# An Antibody Fv Against a DUF4440 Domain-Containing Protein

The surface covered by this antibody Fv is largely helical, with adjoining loops, and mixes aromatic and aliphatic side chains with polar and charged ones. It belongs to a DUF4440 domain-containing protein from Burkholderiaceae.

Target sequence: MKPEFSLLQMRDVWIDAYKYGDIDQLDFVQSAHFIVKRGETILTKQQQLGHIRTRLAANAWRADELNAHDETKDVMEHAEWATISGTGSMRQNGRVLSRFRFLELWLVSDGRWQVAALCYEDAGNREASS

Starting Fv: VH: QVQLQESGPGLVKPSETLSLTCTVSGFSLSSKRLHWVRQAPGKGLEWLGVIGGSGDAYYNTPFTSRLTISVDTSKNQFSLKLSSVTAADTAVYYCARKKVFAFDHWGQGTLVTVSS VL: EIVLTQSPDFQSVTPKEKVTITCRASQSDYGFRHWYQQKPDQSPKLLIKHASTLESGIPSRFSGSGSGTDFTLTINSLEAEDAATYYCQQSNPRSSTFGQGTKLEIK

Modelled complex:
């Protein structure tokens, strides 16, 4: 059965929810077993949401300060799973603060696309990855 | 507790600019988007637009030429200006917060009447 | 642009009856679906989010279902306090659309 919303629509939801630290929306769009792998570190969904919650309470999660941008993106979509991979940047006031490479795994569960894993590593401000 | 409160003049003359303010408490505007919705007397709900703390605003298509929504995060306030008003703009104006794509918190609404 | 059409526009109902309100979207690939209740001179109140999830504090006699273009709000045993106007909504992070409303009155 086809998911109600397209993969890229749900990804837009996910990116927007992260930008604003919308815990409930993140919980909805992220799989129950969602993990984030950043370099050598692995965070569970609960750990990631807990970190965001703590920073929101401290008024340290501000949508007007940090924005993630896709620089390149490759989408491989199948009926019940997809990958989205590429390079991106974290920007503040138009200034690139860091660059990264990423891979996202998306799965269809409960009739909708949900992100199951995000892997990324910093390419560094000093050099581009190749 | 999350609270939203609309304020502004109750009467505006035709062709002038309607100006409203929504004051919020219980959350930071830097971390949420806020919406304006209106309801003409005896009519349904009409979404007008949204703004986030980053200043990114989006407007319902019929209003793109007349509507400006702005935010002052230091005061936890955001504002609506609707130019060139007519009697058709008479409505109760609400500010609302969206959570999990639904409007879970609404202001009490303020009636604005456009009349000579 | 999406149009949400509710049915019926108005219904006069007896307490304890089952009431069904439908909402049809003009296109299938838009937004999440929610239901609101609005009593006279009050702000709208969220009842059902995400087509079928009951908002905290809402009585279990309210339920929602549907997917794609067709959605339904059901009140399984109407109470007098349920006399109100009901709205369906389609919502995305940066946009929203409401149905025209369904007014329920008690006989």
């Amino acid at each position: 059965m086809k998911p109600e919303f397209s993969l890229l629509q749900m990804r837009d939801v996910w990116i927007d929810a992260y930008k604003y630290g919308d815990i409930d929306q993140l919980d909805f769009v992220q799989s129950a077993h969602f993990i984030v792998k950043r370099g050598e570190t692995i965070l569970t969904k609960q750990q990631q949401l807990g970190h965001i919650r703590t920073r929101l309470a401290a008024n340290a999660w501000r949508a007007d300060e940090l924005n993630a941008h896709d620089e390149t993106k490759d989408v491989m979509e199948h009926a019940e799973w997809a990958t989205i991979s590429g390079t991106g940047s974290m920007r503040q006031n138009g200034r690139v603060l860091s660059r990264f490479r990423f891979l996202e795994l998306w799965l269809v569960s409960d009739g909708r696309w949900q992100v199951a894993a995000l892997c990324y590593e910093d390419a560094g401000n000093r050099e581009a990855s190749s | 507790q999350v609270q939203l409160q609309e304020s502004g003049p109750g009467l505006v003359k035709p062709s002038e600019t309607l100006s409203l303010t929504c004051t919020v408490s219980g959350f930071s505007l830097s971390s949420k988007r806020l919406h304006w919705v209106r309801q003409a007397p005896g009519k349904g709900l009409e979404w007008l637009g949204v703004i986030g703390g980053s200043g990114d605003a989006y407007y319902n298509t019929p209003f793109t030429s007349r509507l400006t929504i702005s935010v002052d995060t230091s005061k936890n306030q955001f504002s609506l200006k609707l130019s060139s008003v007519t009697a058709a703009d008479t409505a109760v104006y609400y500010c609302a917060r969206k959570k999990v794509f639904a409007f879970d918190h609404w202001g009490q609404g303020t009636l604005v009447t456009v009349s000579s | 642009e999406i149009v949400l059409t509710q049915s019926p526009d108005f219904q006069s109902v007896t307490p304890k009856e089952k009431v069904t309100i439908t909402c049809r979207a003009s296109q299938s690939d838009y937004g999440f679906r929610h239901w609101y209740q609005q009593k006279p001179d009050q702000s709208p109140k969220l009842l059902i989010k995400h087509a079928s999830t009951l908002e905290s504090g809402i009585p279990s006699r309210f339920s929602g279902s549907g997917s794609g273009t067709d959605f339904t709000l059901t009140i399984n045993s109407l109470e007098a306090e349920d006399a109100a106007t009901y709205y369906c909504q389609q919502s995305n992070p940066r946009s929203s659309t409401f149905g025209q409303g369904t007014k329920l009155e008690i006989k």

All structures and binding effects described here are computational predictions, and none comes from an experiment. HC and LC mark the binder's heavy and light chains, each numbered sequentially rather than by an antibody scheme. Every design is made from and compared with the current lead, initially the starting Fv.

## HC Arg33 to Phe

Once HC Arg33 to Phe is introduced, the Fv is predicted to become a weaker binder. The mutation replaces a positively charged hydrogen-bond donor in CDR-H1 with a nonpolar ring. Neither this design nor the starting Fv can be placed reliably on the target, so contacts cannot explain the loss.

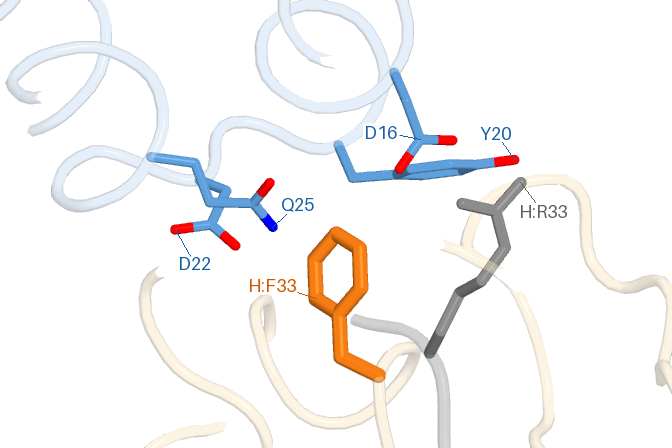
HC Arg33 to Phe, with the old side chain in gray, the new one in orange, and target Asp16, Tyr20, Asp22 and Gln25 in blue. Here and below, any dashes link polar atoms that lie close in one sampled model; a bond that most other predictions lack is treated as absent in the text.

## HC Arg33 to Tyr

HC Arg33 to Tyr weakens predicted binding to the target. The binding geometry is again uncertain. Since a ring fares worse with or without a hydroxyl, arginine's charge or flexible reach may be what matters, and HC Arg33 stays.

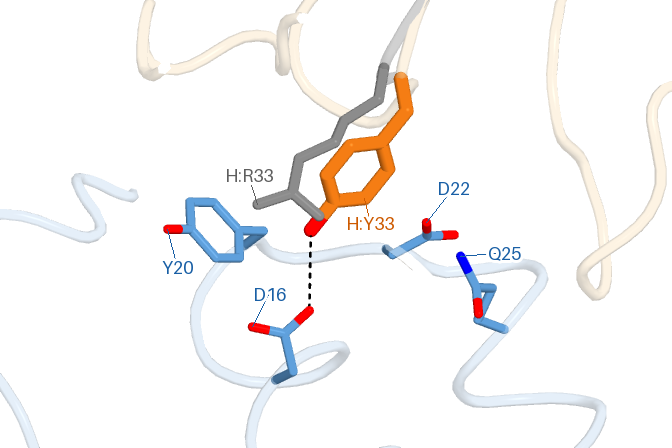
HC Arg33 to Tyr near target Asp16, Tyr20, Asp22 and Gln25, with the old binder superimposed on the new pose.

## HC Ser28 to Thr

The HC Ser28 to Thr form is expected to grip the target about as tightly as the current lead. This CDR-H1 mutation keeps the hydroxyl and adds a methyl group. No dependable binding mode emerges, and serine is retained.

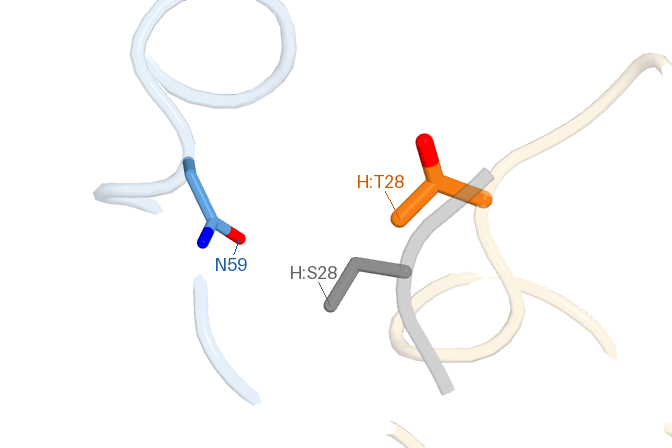
HC Ser28 to Thr, shown with target Asn59.

## HC Phe101 to His

The HC Phe101 to His variant is one to drop, as it is predicted to bind worse. Histidine puts a smaller, more polar ring in CDR-H3. The position may prefer a hydrophobic side chain, though the modelled complex is too uncertain to show why.

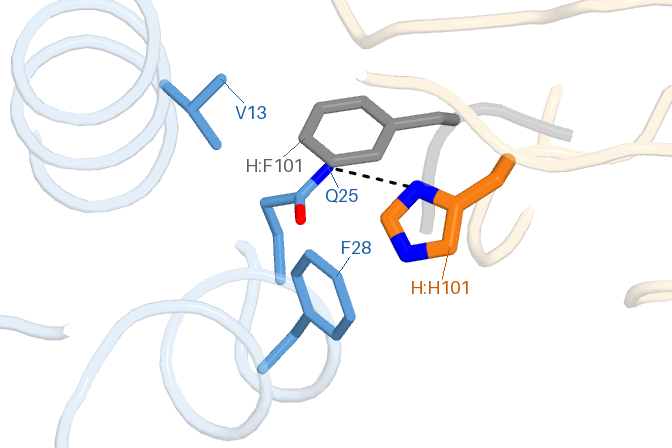
HC Phe101 to His, with target Val13, Gln25 and Phe28.

## HC Val100 to Gln

With HC Val100 changed to Gln, the Fv becomes a weaker binder in the calculations. A compact, nonpolar CDR-H3 side chain gives way to a longer amide that is costlier to bury. Without trustworthy contacts this explanation is tentative, and valine stays.

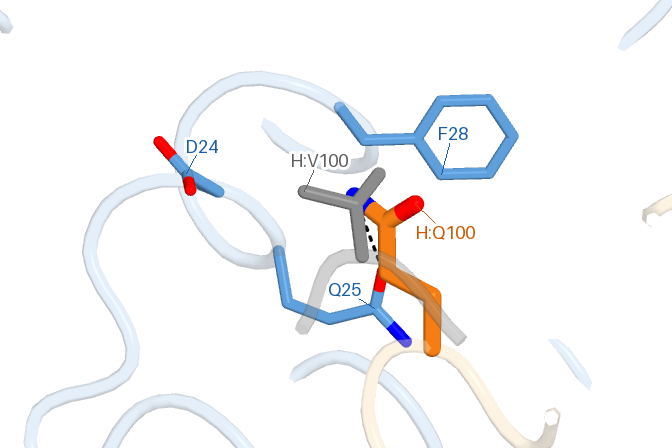
HC Val100 to Gln, with target Asp24, Gln25 and Phe28.

## HC Gly53 to Tyr

HC Gly53 to Tyr is predicted to weaken binding and is set aside. Neither version has a well-defined position on the target. A large ring could crowd CDR-H2, or the loop may need backbone angles that glycine adopts most easily.

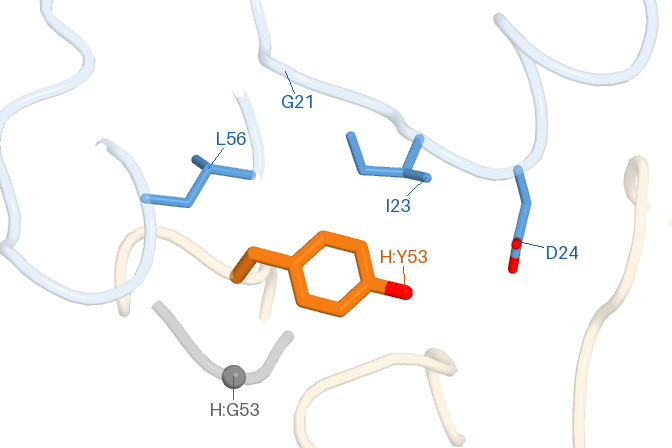
HC Gly53 to Tyr with target Gly21, Ile23, Asp24 and Leu56, the old binder overlaid on the new pose.

## HC Gly53 to Ala

The HC Gly53 to Ala form is computed to grip the target less tightly. Its placement remains unresolved, but a penalty for even a methyl group suggests that this position needs glycine's flexibility or minimal size. The starting Fv is still the current lead.

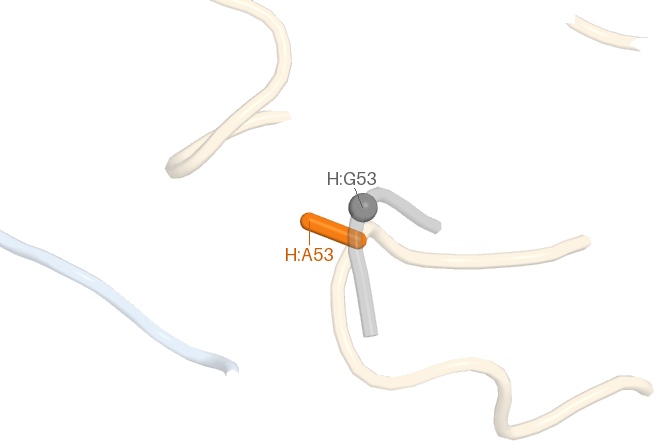
HC Gly53 to Ala, with no target residue near enough to draw.

## LC Tyr30 to Arg

The LC Tyr30 to Arg variant brings no clear gain or loss in predicted binding. An aromatic ring and a cation fare similarly at this CDR-L1 position, hinting that the side chain matters little, although neither complex is modelled with confidence. Tyrosine is kept.

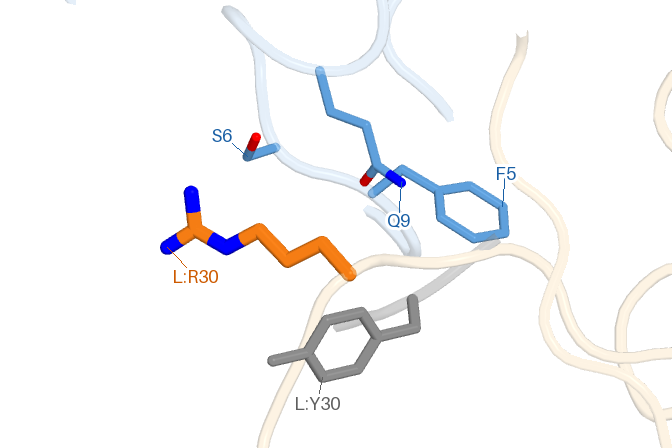
LC Tyr30 to Arg, with target Phe5, Ser6 and Gln9.

## HC Gly52 to Tyr

Once HC Gly52 to Tyr is introduced, the Fv is predicted to become a far tighter binder. With glycine at this CDR-H2 position, the Fv has no reliable placement. With tyrosine it settles onto the target, the new residue hydrogen-bonding to target Asp16 and resting against target Tyr20.

Tyrosine pairs a hydroxyl, suited to a carboxylate, with a broad ring, suited to another aromatic group. Serving both neighbours at once plausibly anchors the loop. This design becomes the current lead.

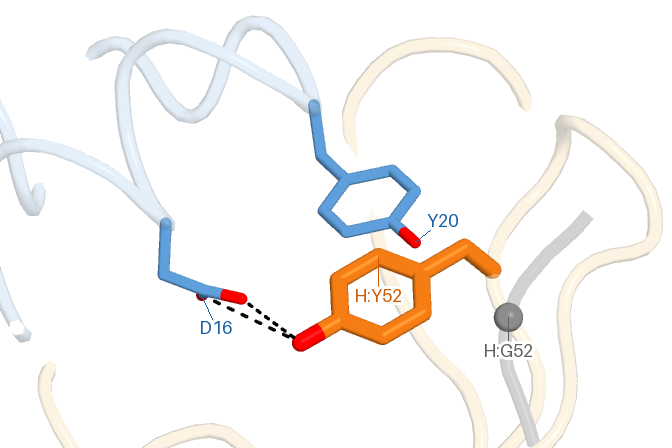
HC Gly52 to Tyr, with target Asp16 and Tyr20.

## HC Ser31 to Gly

HC Ser31 to Gly strengthens modelled binding. Serine in CDR-H1 only grazes target Gly21, whereas glycine brushes target Tyr20, Gly21, Asp22 and Leu56. Such faint contacts hardly explain the gain, though removing the side chain may let the loop fit more closely. The mutation is carried forward.

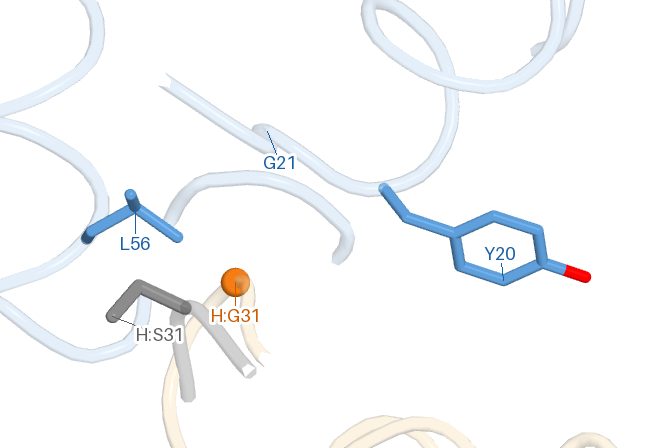
HC Ser31 to Gly, with target Tyr20, Gly21 and Leu56.

## HC Phe101 to Leu

The HC Phe101 to Leu form is predicted to grip the target more tightly. Phenylalanine lies against target Val13 and Gln25, while leucine in this design keeps only the Gln25 contact, so added packing is not the evident cause. Together with the histidine result, obtained on an earlier lead, this suggests that a nonpolar, branched side chain fits better than a flat ring. Leucine joins the current lead.

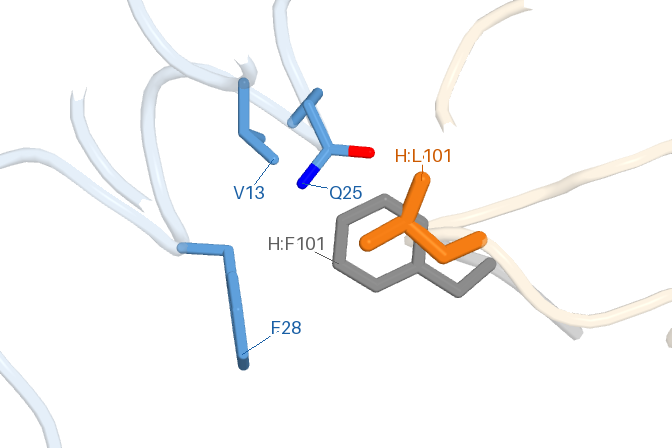
HC Phe101 to Leu, with target Val13, Gln25 and Phe28.

## HC Ser30 to Lys

The HC Ser30 to Lys variant shows no real gain or loss in computed binding. Serine in CDR-H1 sits against target Leu56. The longer lysine instead forms hydrogen bonds to the backbone of target Ala57 and to target Asn59. These bonds compete with water and may merely offset the lost packing, and serine remains.

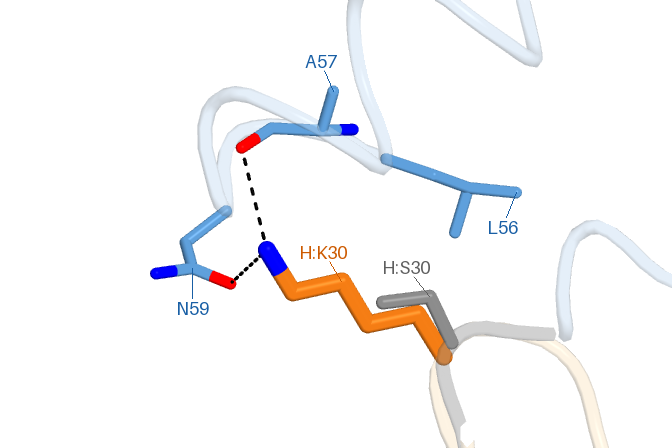
HC Ser30 to Lys, with target Leu56, Ala57 and Asn59.

## LC Phe32 to Met

After LC Phe32 is changed to Met, the Fv is predicted to be neither appreciably tighter nor weaker as a binder. Phenylalanine in CDR-L1 nestles against target Phe5, Met10 and Val13. Methionine contacts target Phe5 and Phe28, and elsewhere HC Arg33 gains a hydrogen bond to target Gln25. This hydrophobic patch apparently accepts either arrangement, and the current lead keeps phenylalanine.

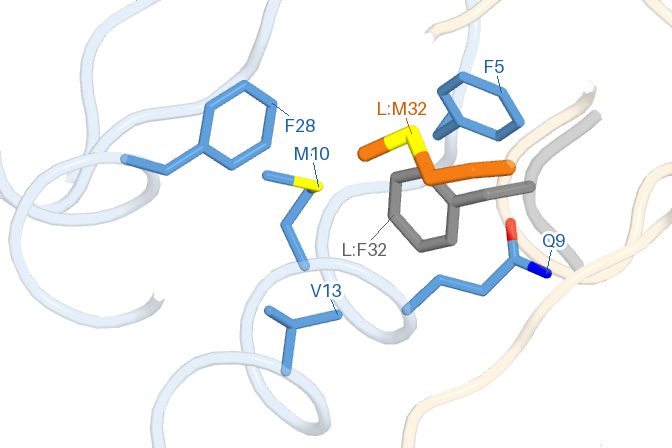
LC Phe32 to Met, with target Phe5, Gln9, Met10, Val13 and Phe28.

## HC Lys98 to Gln

HC Lys98 to Gln strengthens predicted binding. Lysine at this CDR-H3 position makes no persistent contact with the target, whereas glutamine hydrogen-bonds to target Gln25. Its shorter, neutral side chain can both donate and accept hydrogen bonds, which suits another amide.

New packing also appears between HC Tyr52 and target Asp16, and between LC Arg33 and target Phe5, so some of the benefit may come from better seating of the whole Fv. The mutation is kept.

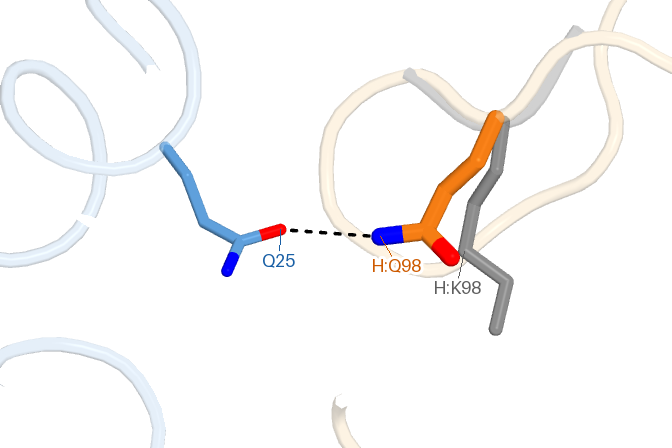
HC Lys98 to Gln, with target Gln25.

## LC Arg94 to Val

The LC Arg94 to Val form is expected to grip the target about as tightly as the current lead. Arginine in CDR-L3 forms a salt bridge with target Asp16 but also lies near the positive charge of target Lys19. Valine makes only glancing contact with target Asp16. Losing an attraction and a repulsion together may leave the balance unchanged, and arginine is retained.

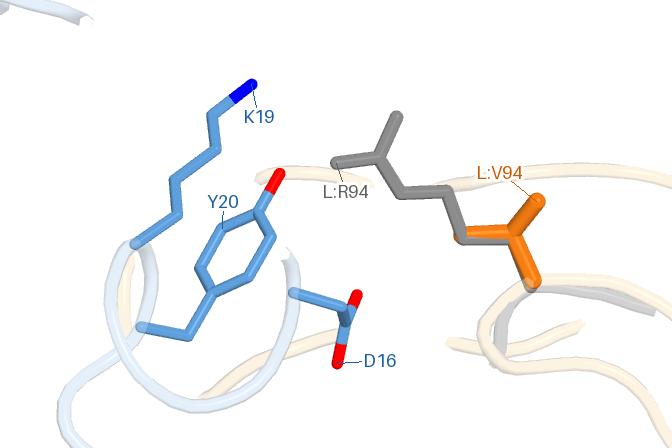
LC Arg94 to Val, with target Asp16, Lys19 and Tyr20.

## The highest-ranked design

The best design of the series combines HC Ser31 to Gly, HC Gly52 to Tyr, HC Lys98 to Gln and HC Phe101 to Leu. It is predicted to bind far better than the starting Fv, and its interface is modelled with confidence.

Final Fv: VH: QVQLQESGPGLVKPSETLSLTCTVSGFSLSGKRLHWVRQAPGKGLEWLGVIYGSGDAYYNTPFTSRLTISVDTSKNQFSLKLSSVTAADTAVYYCARQKVLAFDHWGQGTLVTVSS VL: EIVLTQSPDFQSVTPKEKVTITCRASQSDYGFRHWYQQKPDQSPKLLIKHASTLESGIPSRFSGSGSGTDFTLTINSLEAEDAATYYCQQSNPRSSTFGQGTKLEIK

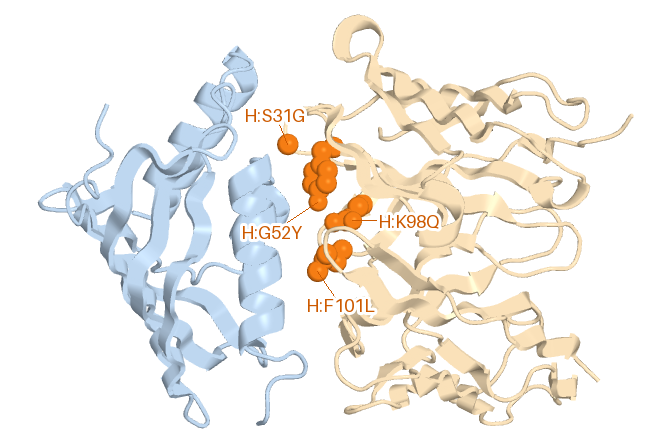
The whole final complex, with the target in pale blue, the binder in pale orange and the side chains that differ from the start as orange spheres.

## What this target wants from a binder

The predictions favor, above all, tyrosine at HC position 52, engaging target Asp16 and Tyr20. HC Ser54, Asp56 and Tyr58 also gather around target Tyr20. Positive side chains meet the acidic groups, with HC Arg33 forming salt bridges to target Asp16 and Asp22, and HC Lys32 to target Asp24. This pairing may explain why aromatic replacements for HC Arg33 fare poorly.

Hydrophobic side chains are favored along the helices. In the final model, HC Val100 lies against target Asp24 and Phe28, and HC Leu101 against both target Val13 and Gln25, the latter also hydrogen-bonded by the neutral HC Gln98. LC Phe32 covers target Phe5, Gln9, Met10 and Val13, though methionine serves about equally well. LC Arg33 and His50 add packing on target Phe5.

The predictions favor glycine at HC positions 31 and 53, and argue against the polar replacements tried at HC positions 100 and 101. They give little reward for trading packing for hydrogen bonds at HC position 30, or for a salt bridge from LC position 94 that brings positive charge close to target Lys19.